Researcher: The target is a peptidoglycan endopeptidase from Treponemataceae: MNEQERYIYFLLLQFRSPYLWGKELPTGADCSGSVCLALAAATGFLVRTTAEDLYKKFFTIRTPAVTDMQAVFFLSQHDRPHGNRVLRKGEVGHIAGVIAEGVVMNVVEPKSDIRQINSLRNSYALRGYDMAIRGLDRKALAAASDAGEDLFGLDGEFAQYIDIPRPAEKRRTQEMAQW

The starting minibinder is: MKFIYKDGIPVLSPLAKNGDDILKDFLKKALKLIKKYAKEFPDNDEQDEILQDEIDELQEEAEEKLEEEEEDED

Backbone model:
Amino acid sequence: MNEQERYIYFLLLQFRSPYLWGKELPTGADCSGSVCLALAAATGFLVRTTAEDLYKKFFTIRTPAVTDMQAVFFLSQHDRPHGNRVLRKGEVGHIAGVIAEGVVMNVVEPKSDIRQINSLRNSYALRGYDMAIRGLDRKALAAASDAGEDLFGLDGEFAQYIDIPRPAEKRRTQEMAQW
Amino acid sequence: MKFIYKDGIPVLSPLAKNGDDILKDFLKKALKLIKKYAKEFPDNDEQDEILQDEIDELQEEAEEKLEEEEEDED
Repeated sequence: MNEQERYIYFLLLQFRSPYLWGKELPTGADCSGSVCLALAAATGFLVRTTAEDLYKKFFTIRTPAVTDMQAVFFLSQHDRPHGNRVLRKGEVGHIAGVIAEGVVMNVVEPKSDIRQINSLRNSYALRGYDMAIRGLDRKALAAASDAGEDLFGLDGEFAQYIDIPRPAEKRRTQEMAQW
Repeated sequence: MKFIYKDGIPVLSPLAKNGDDILKDFLKKALKLIKKYAKEFPDNDEQDEILQDEIDELQEEAEEKLEEEEEDED
């Protein structure tokens, strides 16, 4: 399988998985964790970050090709409460990985489901979100992984599922929501 | 990259023997179903329950095949 096929496959494997805040495990993840897990499985680049960073730093291709690894982002139209913080106008409140044309793997409470992008767009628009579809800049992801700026499951829990040597690094954690 | 099943859950690991062919077959079947239902029911969430049941069957089939490959590997 090529990288995009692996990305789609590992998104599909998360179907009906429980929503677990701050996790990126095969047994459960949050919305950004699900995409990071699928990217790690697809590319071997172990980058764990927020939905906002994925939008700003990694999914920067605004007109993605059919063959690109893609995600859908929902950006808040207003400042609003979001877990323990304020989600600012223009910040990402949710992400979902694209598994097929017009279809995403949507990792939400209580468990992930497969959703049509148009249906999800309409639902989020009623809640005051704008939608963007973005393609992955693979070079940016590789550079972040090589620089050791990534934080992935080094607390022992994720390490049980990975057999890849890594430099020592801090886990990025404790986000209430996948903005 | 490859995965193995651990307690019925797929995990990241080096590719198992023939695991890539099993995954390609699952992906081909799953994407065919998803594309079919997306065309038949545009903007309609009613397909979600039917699609979910069919994807569950494909996942169980793939899991069983991957467990067999893992058990045969020394």

Modeller: Every structure and every effect on binding described here comes from computation, not from an experiment.

Researcher: In the first round, does the binder's Pro10Leu variant lose affinity for the target?

Modeller: No, predicted affinity is about the same, so the starting design remains the incumbent. Leu10, in the binder's first helix, rests against target Ala40. The starting design cannot be placed reliably on the target, leaving no earlier contacts to compare.

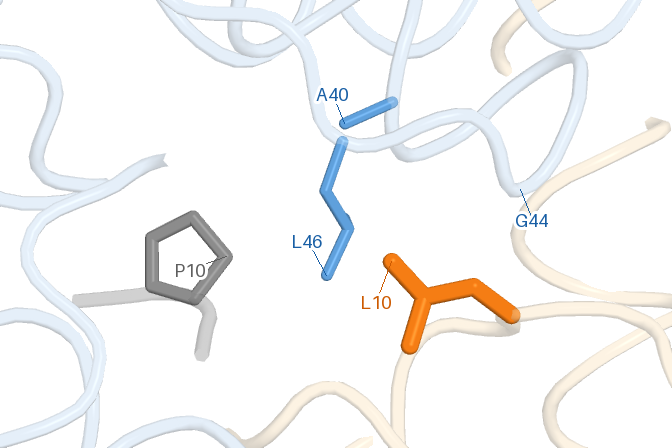
Pro10Leu near target Ala40, Gly44 and Leu46, with the old binder overlaid on the new pose, the old side chain gray, the new one orange and target residues blue. In every panel, a dashed line is a polar contact in that particular model; only those that persist from model to model count as bonds in the text.

Researcher: Will Gln52Asn let the binder engage the target more strongly?

Modeller: Yes, far more strongly in the prediction, and it becomes the incumbent. Asn52, in the third helix, lies against target Phe15 and Ile114 and hydrogen-bonds to the backbone of Ile114. Asparagine keeps glutamine's amide on a shorter stalk, which may position it well for that backbone and help anchor a previously uncertain pose.

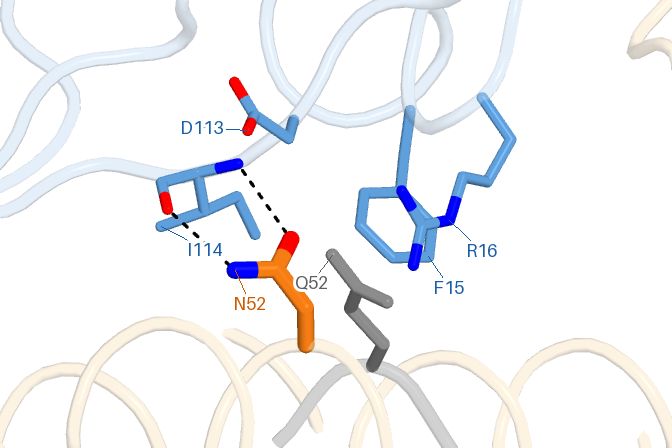
Gln52Asn beside target Phe15, Arg16, Asp113 and Ile114.

Researcher: Does Pro10Leu + Leu27Tyr strengthen how the binder holds onto the target?

Modeller: Yes, it strengthens predicted binding, and both mutations carry forward. Leu10 keeps proline's contact with target Leu13, adding Gln14 and a backbone hydrogen bond to target Thr27. In the second helix, binder Tyr27 keeps leucine's contacts with target Tyr9 and Leu12 but exchanges Leu13 for Met1 and Ile8. The pose moves, bringing binder Leu23 onto target Tyr9 and binder Leu31 off target Ile8. A broad ring plausibly suits this hydrophobic helix face, but neither mutation is isolated in this background.

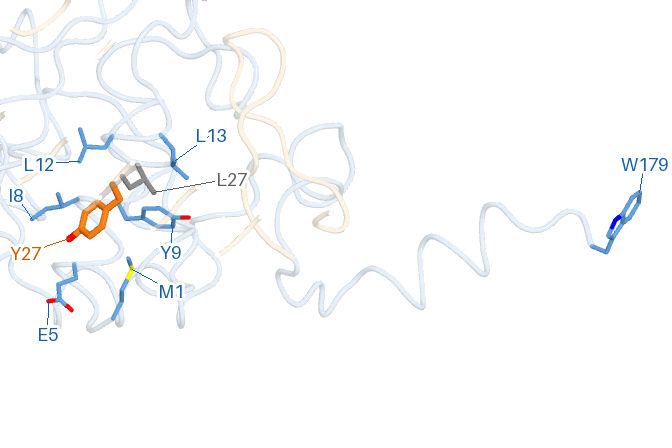
Leu27Tyr among target Met1, Ile8, Tyr9, Leu12 and Leu13.

Researcher: If the Asp7Glu variant were made, would it lose grip on the target?

Modeller: No, its grip is expected to stay about the same, and the incumbent stands. Neither acid makes a lasting target contact from this first-helix position. As the binder shifts, its Leu12 gains target Leu13 while its Leu10 loses target Gln14, possibly an even trade.

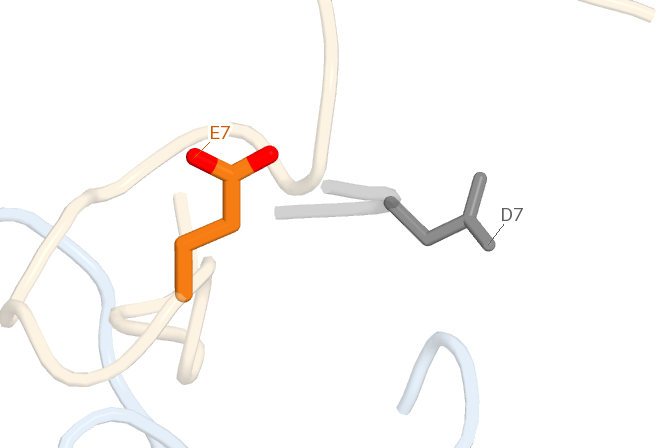
Asp7Glu with the old binder overlaid on the new pose and no target residue near enough to draw.

Researcher: Does the Ile4Ser + Val11Tyr + Asp56Glu variant lose affinity?

Modeller: No, it gains predicted affinity and becomes the incumbent. Binder Val11 only grazes target Pro26 and Thr27, whereas Tyr11 reaches from the first helix to target Leu37 and Ile162, hydrogen-bonding to the latter's backbone. Loop residue Ser4 just brushes target Ala41, where isoleucine has no stable contact. Glu56, in the third helix, preserves aspartate's contact with target Phe15 and salt bridge to Arg16.

In the new pose, binder Phe3 moves from target Phe10 and Leu13 to Ala40 and Leu46, binder Tyr5 gains target Met1, and binder Leu10 leaves target Gln14. The new tyrosine's reach is an attractive explanation, though the credit belongs to the set.

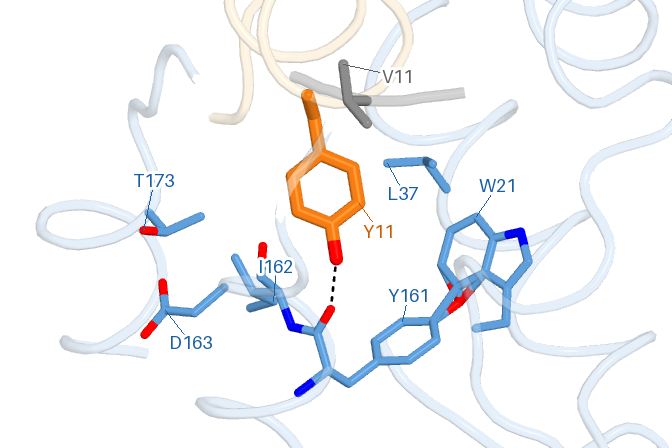
Val11Tyr, overlaid in the new pose, near target Trp21, Leu37, Tyr161 and Ile162.

Researcher: Will Gln47Lys let the binder engage more strongly?

Modeller: No, far less strongly by prediction, so it is dropped. Neither side chain at this third-helix position keeps in contact with the target, yet the binder moves, its Phe3 losing target Ala40 and Leu46 and its Tyr5 losing target Met1. The local contacts do not explain why the added positive charge has that effect.

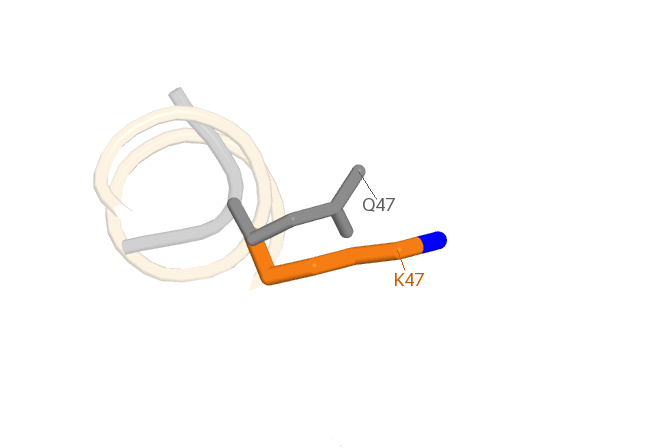
Gln47Lys, with no target residue close enough to show.

Researcher: Does Pro14Ala strengthen the binder's hold?

Modeller: No, modelled binding gets much weaker, and proline stays. Neither version of this loop residue steadily touches the target. However, binder Phe3 leaves target Leu37, Ala40 and Ala41, while binder Tyr5 picks up target Cys36, Leu37 and Arg48. Proline restricts the backbone, so it may help orient the binder's N-terminal segment.

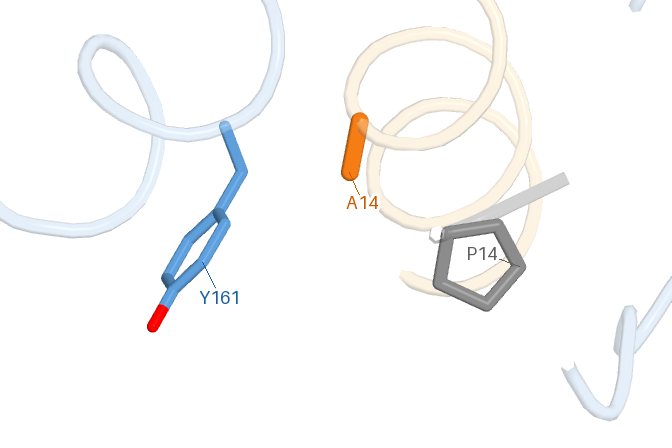
Pro14Ala, overlaid in the new pose, with target Tyr161.

Researcher: If Lys24Ile + Gln47Lys were made, would it lose grip?

Modeller: Yes, its predicted grip would loosen, so neither is kept. In the second helix, Ile24 meets target Tyr9 just as lysine does, and position 47 still lacks a stable contact. Binder Phe3 and Tyr5 lose the same contacts as with Gln47Lys alone, but others appear, including binder Phe26 against target Leu13. The setback is smaller than with Gln47Lys alone, suggesting that Ile24 partly compensates in that background.

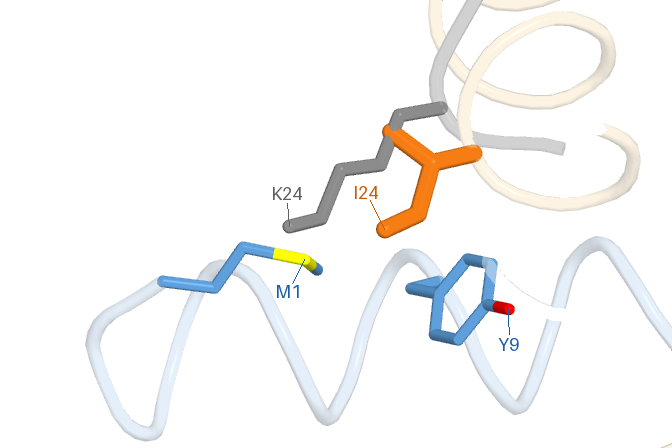
Lys24Ile beside target Met1 and Tyr9.

Researcher: Does the Phe3Val + Tyr11Phe + Asp20Ala variant lose affinity?

Modeller: Yes, computed affinity is lost, and the incumbent stays. Binder Phe3 nestles among target Leu37, Ala40, Ala41 and Leu46, while the smaller valine holds none of them. Phe11 lacks tyrosine's hydroxyl and loses the bond to target Ile162, settling against target Phe10, Leu13, Leu37 and Ala41. Ala20, in the second helix, gives up aspartate's hydrogen bond to target Tyr9. Any of these losses could contribute.

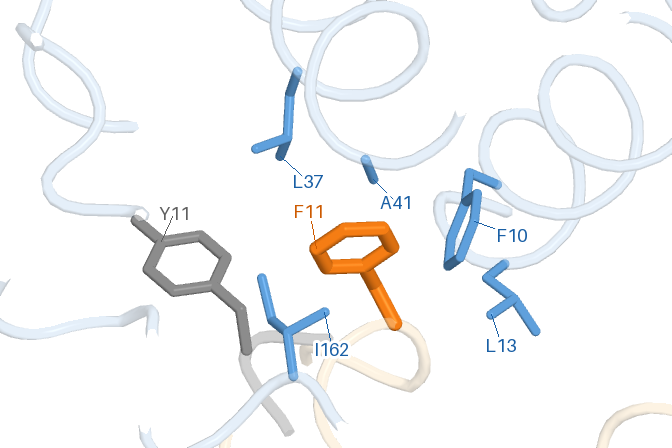
Tyr11Phe, overlaid in the new pose, among target Phe10, Leu13, Leu37, Ala41 and Ile162.

Researcher: Will Tyr5Ser + Tyr11Phe + Asn44Glu make the binder engage more strongly?

Modeller: No, predicted engagement is far weaker, and the set is discarded. Binder Tyr5 spans target Met1, Arg6, Tyr9 and Phe10, a surface that serine seems too small to cover. Phe11 again loses target Ile162, and loop residue Glu44 only skims target Gln116, much as asparagine does. Removing the ring at position 5 is a plausible cause, but is not isolated.

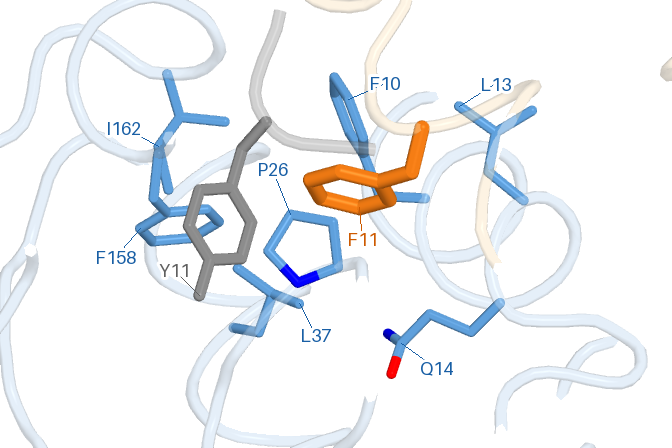
Tyr11Phe, overlaid in the new pose, near target Leu13, Pro26, Leu37 and Ile162.

Researcher: Does Ala16Asn strengthen the hold on the target?

Modeller: No, predicted binding gets weaker, so alanine remains. This loop position has no persistent target contact either way, so the effect is presumably indirect. Binder Pro42, Asp43 and Asp48 gain contacts around target Gln116 and Ser119, but binder Phe3 slips from target Ala40 and Leu46, and binder Tyr5 from target Met1.

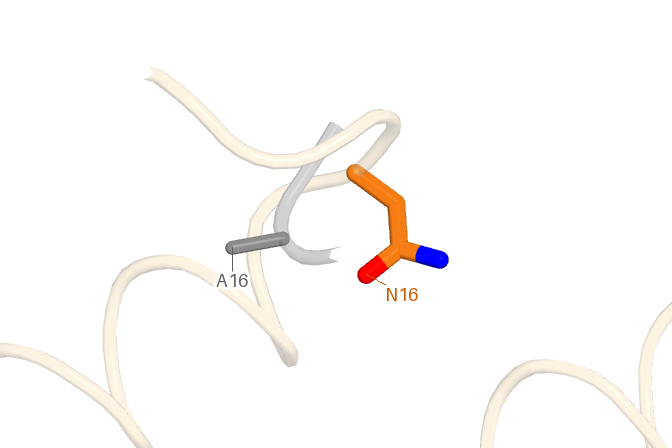
Ala16Asn, overlaid in the new pose, with no target residue within drawing range.

Researcher: If Phe26Gln were made, would the binder lose grip?

Modeller: Yes, its modelled grip would loosen greatly, and the incumbent is unchanged. Phe26, in the second helix, only lightly touches target Leu12 and Leu13, and glutamine makes no lasting contact. That seems too little to explain the drop. The ring may support the binder's own shape, since without it binder Phe3 leaves target Ala40, Ala41 and Leu46.

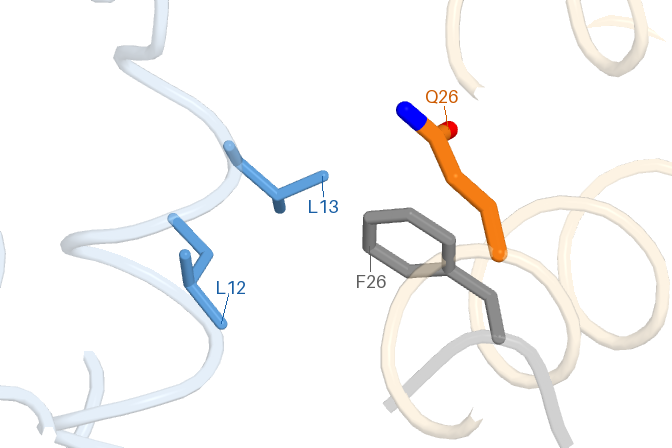
Phe26Gln near target Leu12 and Leu13.

Researcher: Does the Asp48His variant lose affinity?

Modeller: Yes, predicted affinity falls, so aspartate is retained. Both side chains touch and hydrogen-bond to target Gln116 from the third helix, but the shifted pose again costs binder Phe3 and Tyr5 some contacts. A negative charge may suit the neighbourhood of target Arg115, although the contacts do not establish that.

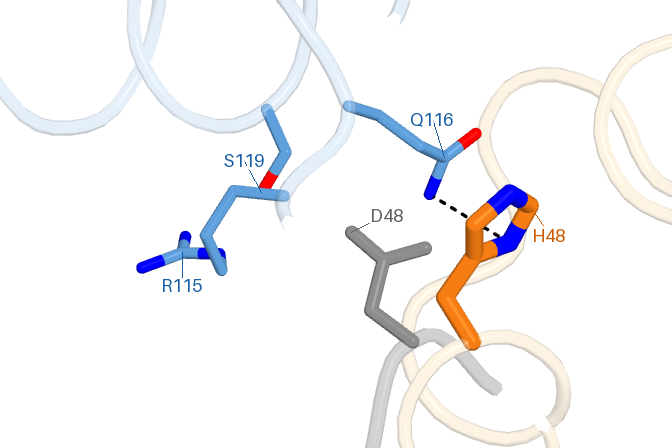
Asp48His beside target Arg115, Gln116 and Ser119.

Researcher: Will Met1Gln + Phe3Val + Tyr11Phe let it engage more strongly?

Modeller: No, less strongly in the model, and none carries forward. Gln1 loses methionine's faint contacts with target Gly44, Leu46 and Ser145. Val3 meets target Thr27 instead of phenylalanine's hydrophobic patch, and Phe11 again lacks the bond to target Ile162. Binder Tyr5 also leaves target Met1, Arg6 and Tyr9, as in the earlier round containing Phe3Val + Tyr11Phe, suggesting that these aromatics position one another.

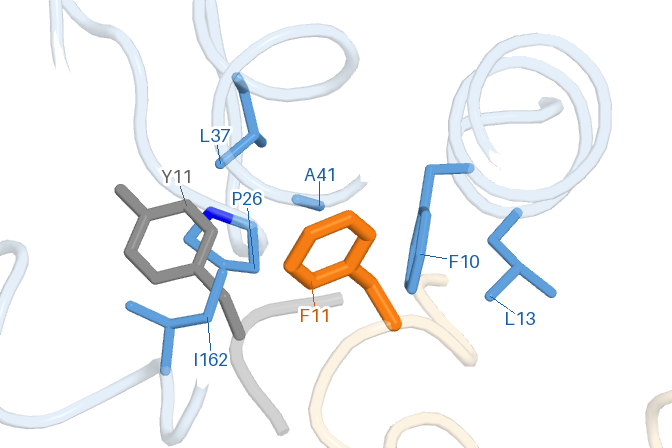
Tyr11Phe, overlaid in the new pose, with target Phe10, Leu13, Pro26, Leu37 and Ile162.

Researcher: Does Lys2Glu + Tyr5Thr + Asp43Pro strengthen the hold?

Modeller: No, computed binding weakens, leaving the incumbent in place. Glu2 loses lysine's glancing contact with target Gly44, and Thr5 keeps none of tyrosine's contacts. Loop residue Pro43 sits against target Gln116, Asn118 and Ser119 but forfeits aspartate's hydrogen bonds to Gln116 and Asn118. Proline has neither a backbone NH nor a polar side chain, so the cost could arise here as well as at position 5.

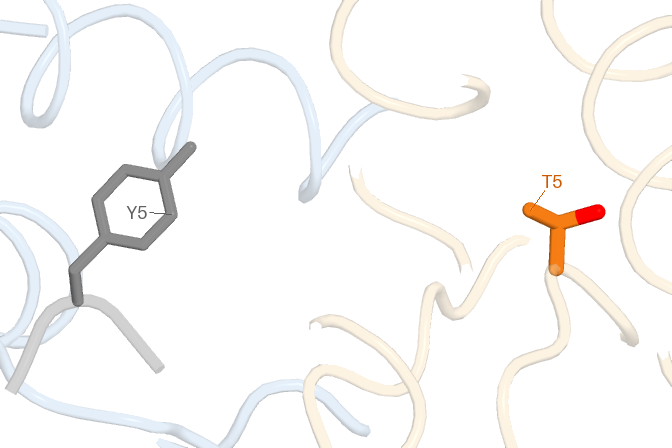
Tyr5Thr, overlaid in the new pose, with no target residue close enough to appear.

Researcher: If Ile9Leu + Lys24Leu + Ile34Val were made, would it lose grip?

Modeller: Yes, its grip is predicted to loosen, so the set is not adopted. In the first helix, Leu9 loses isoleucine's contacts with target Tyr9 and Phe10. In the second, Leu24 still meets target Tyr9, and Val34 keeps target Val103 and Ile114 while adding Ile99. Binder Phe3 also leaves most of its patch. Side-chain shape at position 9 may matter, though these mutations are not separated.

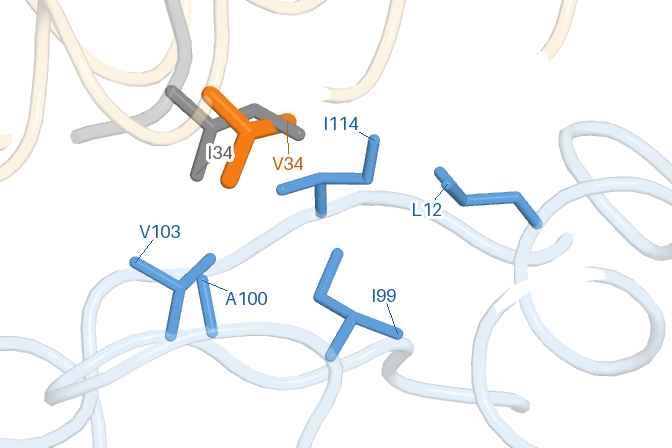
Ile34Val among target Leu12, Ile99, Ala100, Val103 and Ile114.

Researcher: Which design is best overall?

Modeller: The one carrying Ile4Ser + Pro10Leu + Val11Tyr + Leu27Tyr + Gln52Asn + Asp56Glu. It has a confidently modelled interface and is predicted to bind far better than the start: MKFSYKDGILYLSPLAKNGDDILKDFYKKALKLIKKYAKEFPDNDEQDEILNDEIEELQEEAEEKLEEEEEDED

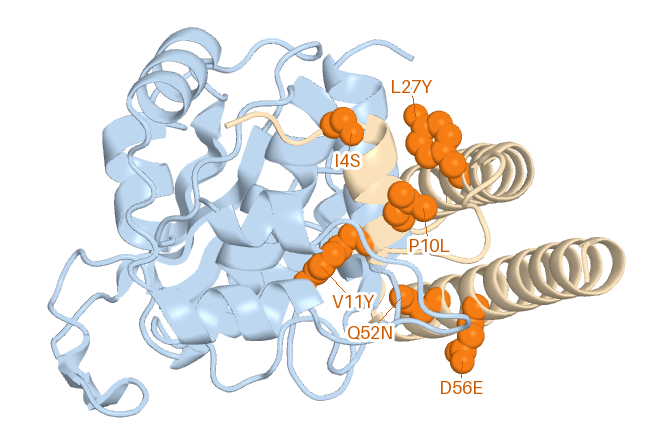
The whole final complex, with the target pale blue, the binder pale orange and side chains that differ from the start as orange spheres.

Researcher: What does this target want from a binder?

Modeller: The predictions favor aromatic side chains on its hydrophobic surfaces: binder Phe3 against target Leu37, Ala40, Ala41 and Leu46, binder Tyr5 and Tyr27 along the target's N-terminal helix, and binder Tyr11 bonded to the backbone of target Ile162. Aliphatic binder residues Ile9, Leu12, Leu23, Ile34 and Ile55 extend the packing.

They also favor well-placed polar groups. A short amide at binder position 52, bonded to the backbone of target Ile114, has the clearest individual support. Among the binder's acids, Asp45 and Glu56 pair with target Arg115 and Arg16, while Asp20, Asp43 and Asp48 hydrogen-bond to target Tyr9, Asn118 and Gln116, respectively.

The predictions disfavor shrinking binder positions 3 and 5 or removing the hydroxyl at 11, though that evidence comes only from combined mutations. They also disfavor Gln47Lys, Pro14Ala, Phe26Gln, Ala16Asn and Asp48His individually. Most of those positions hardly meet the target, so a residue with few contacts is not necessarily free to change.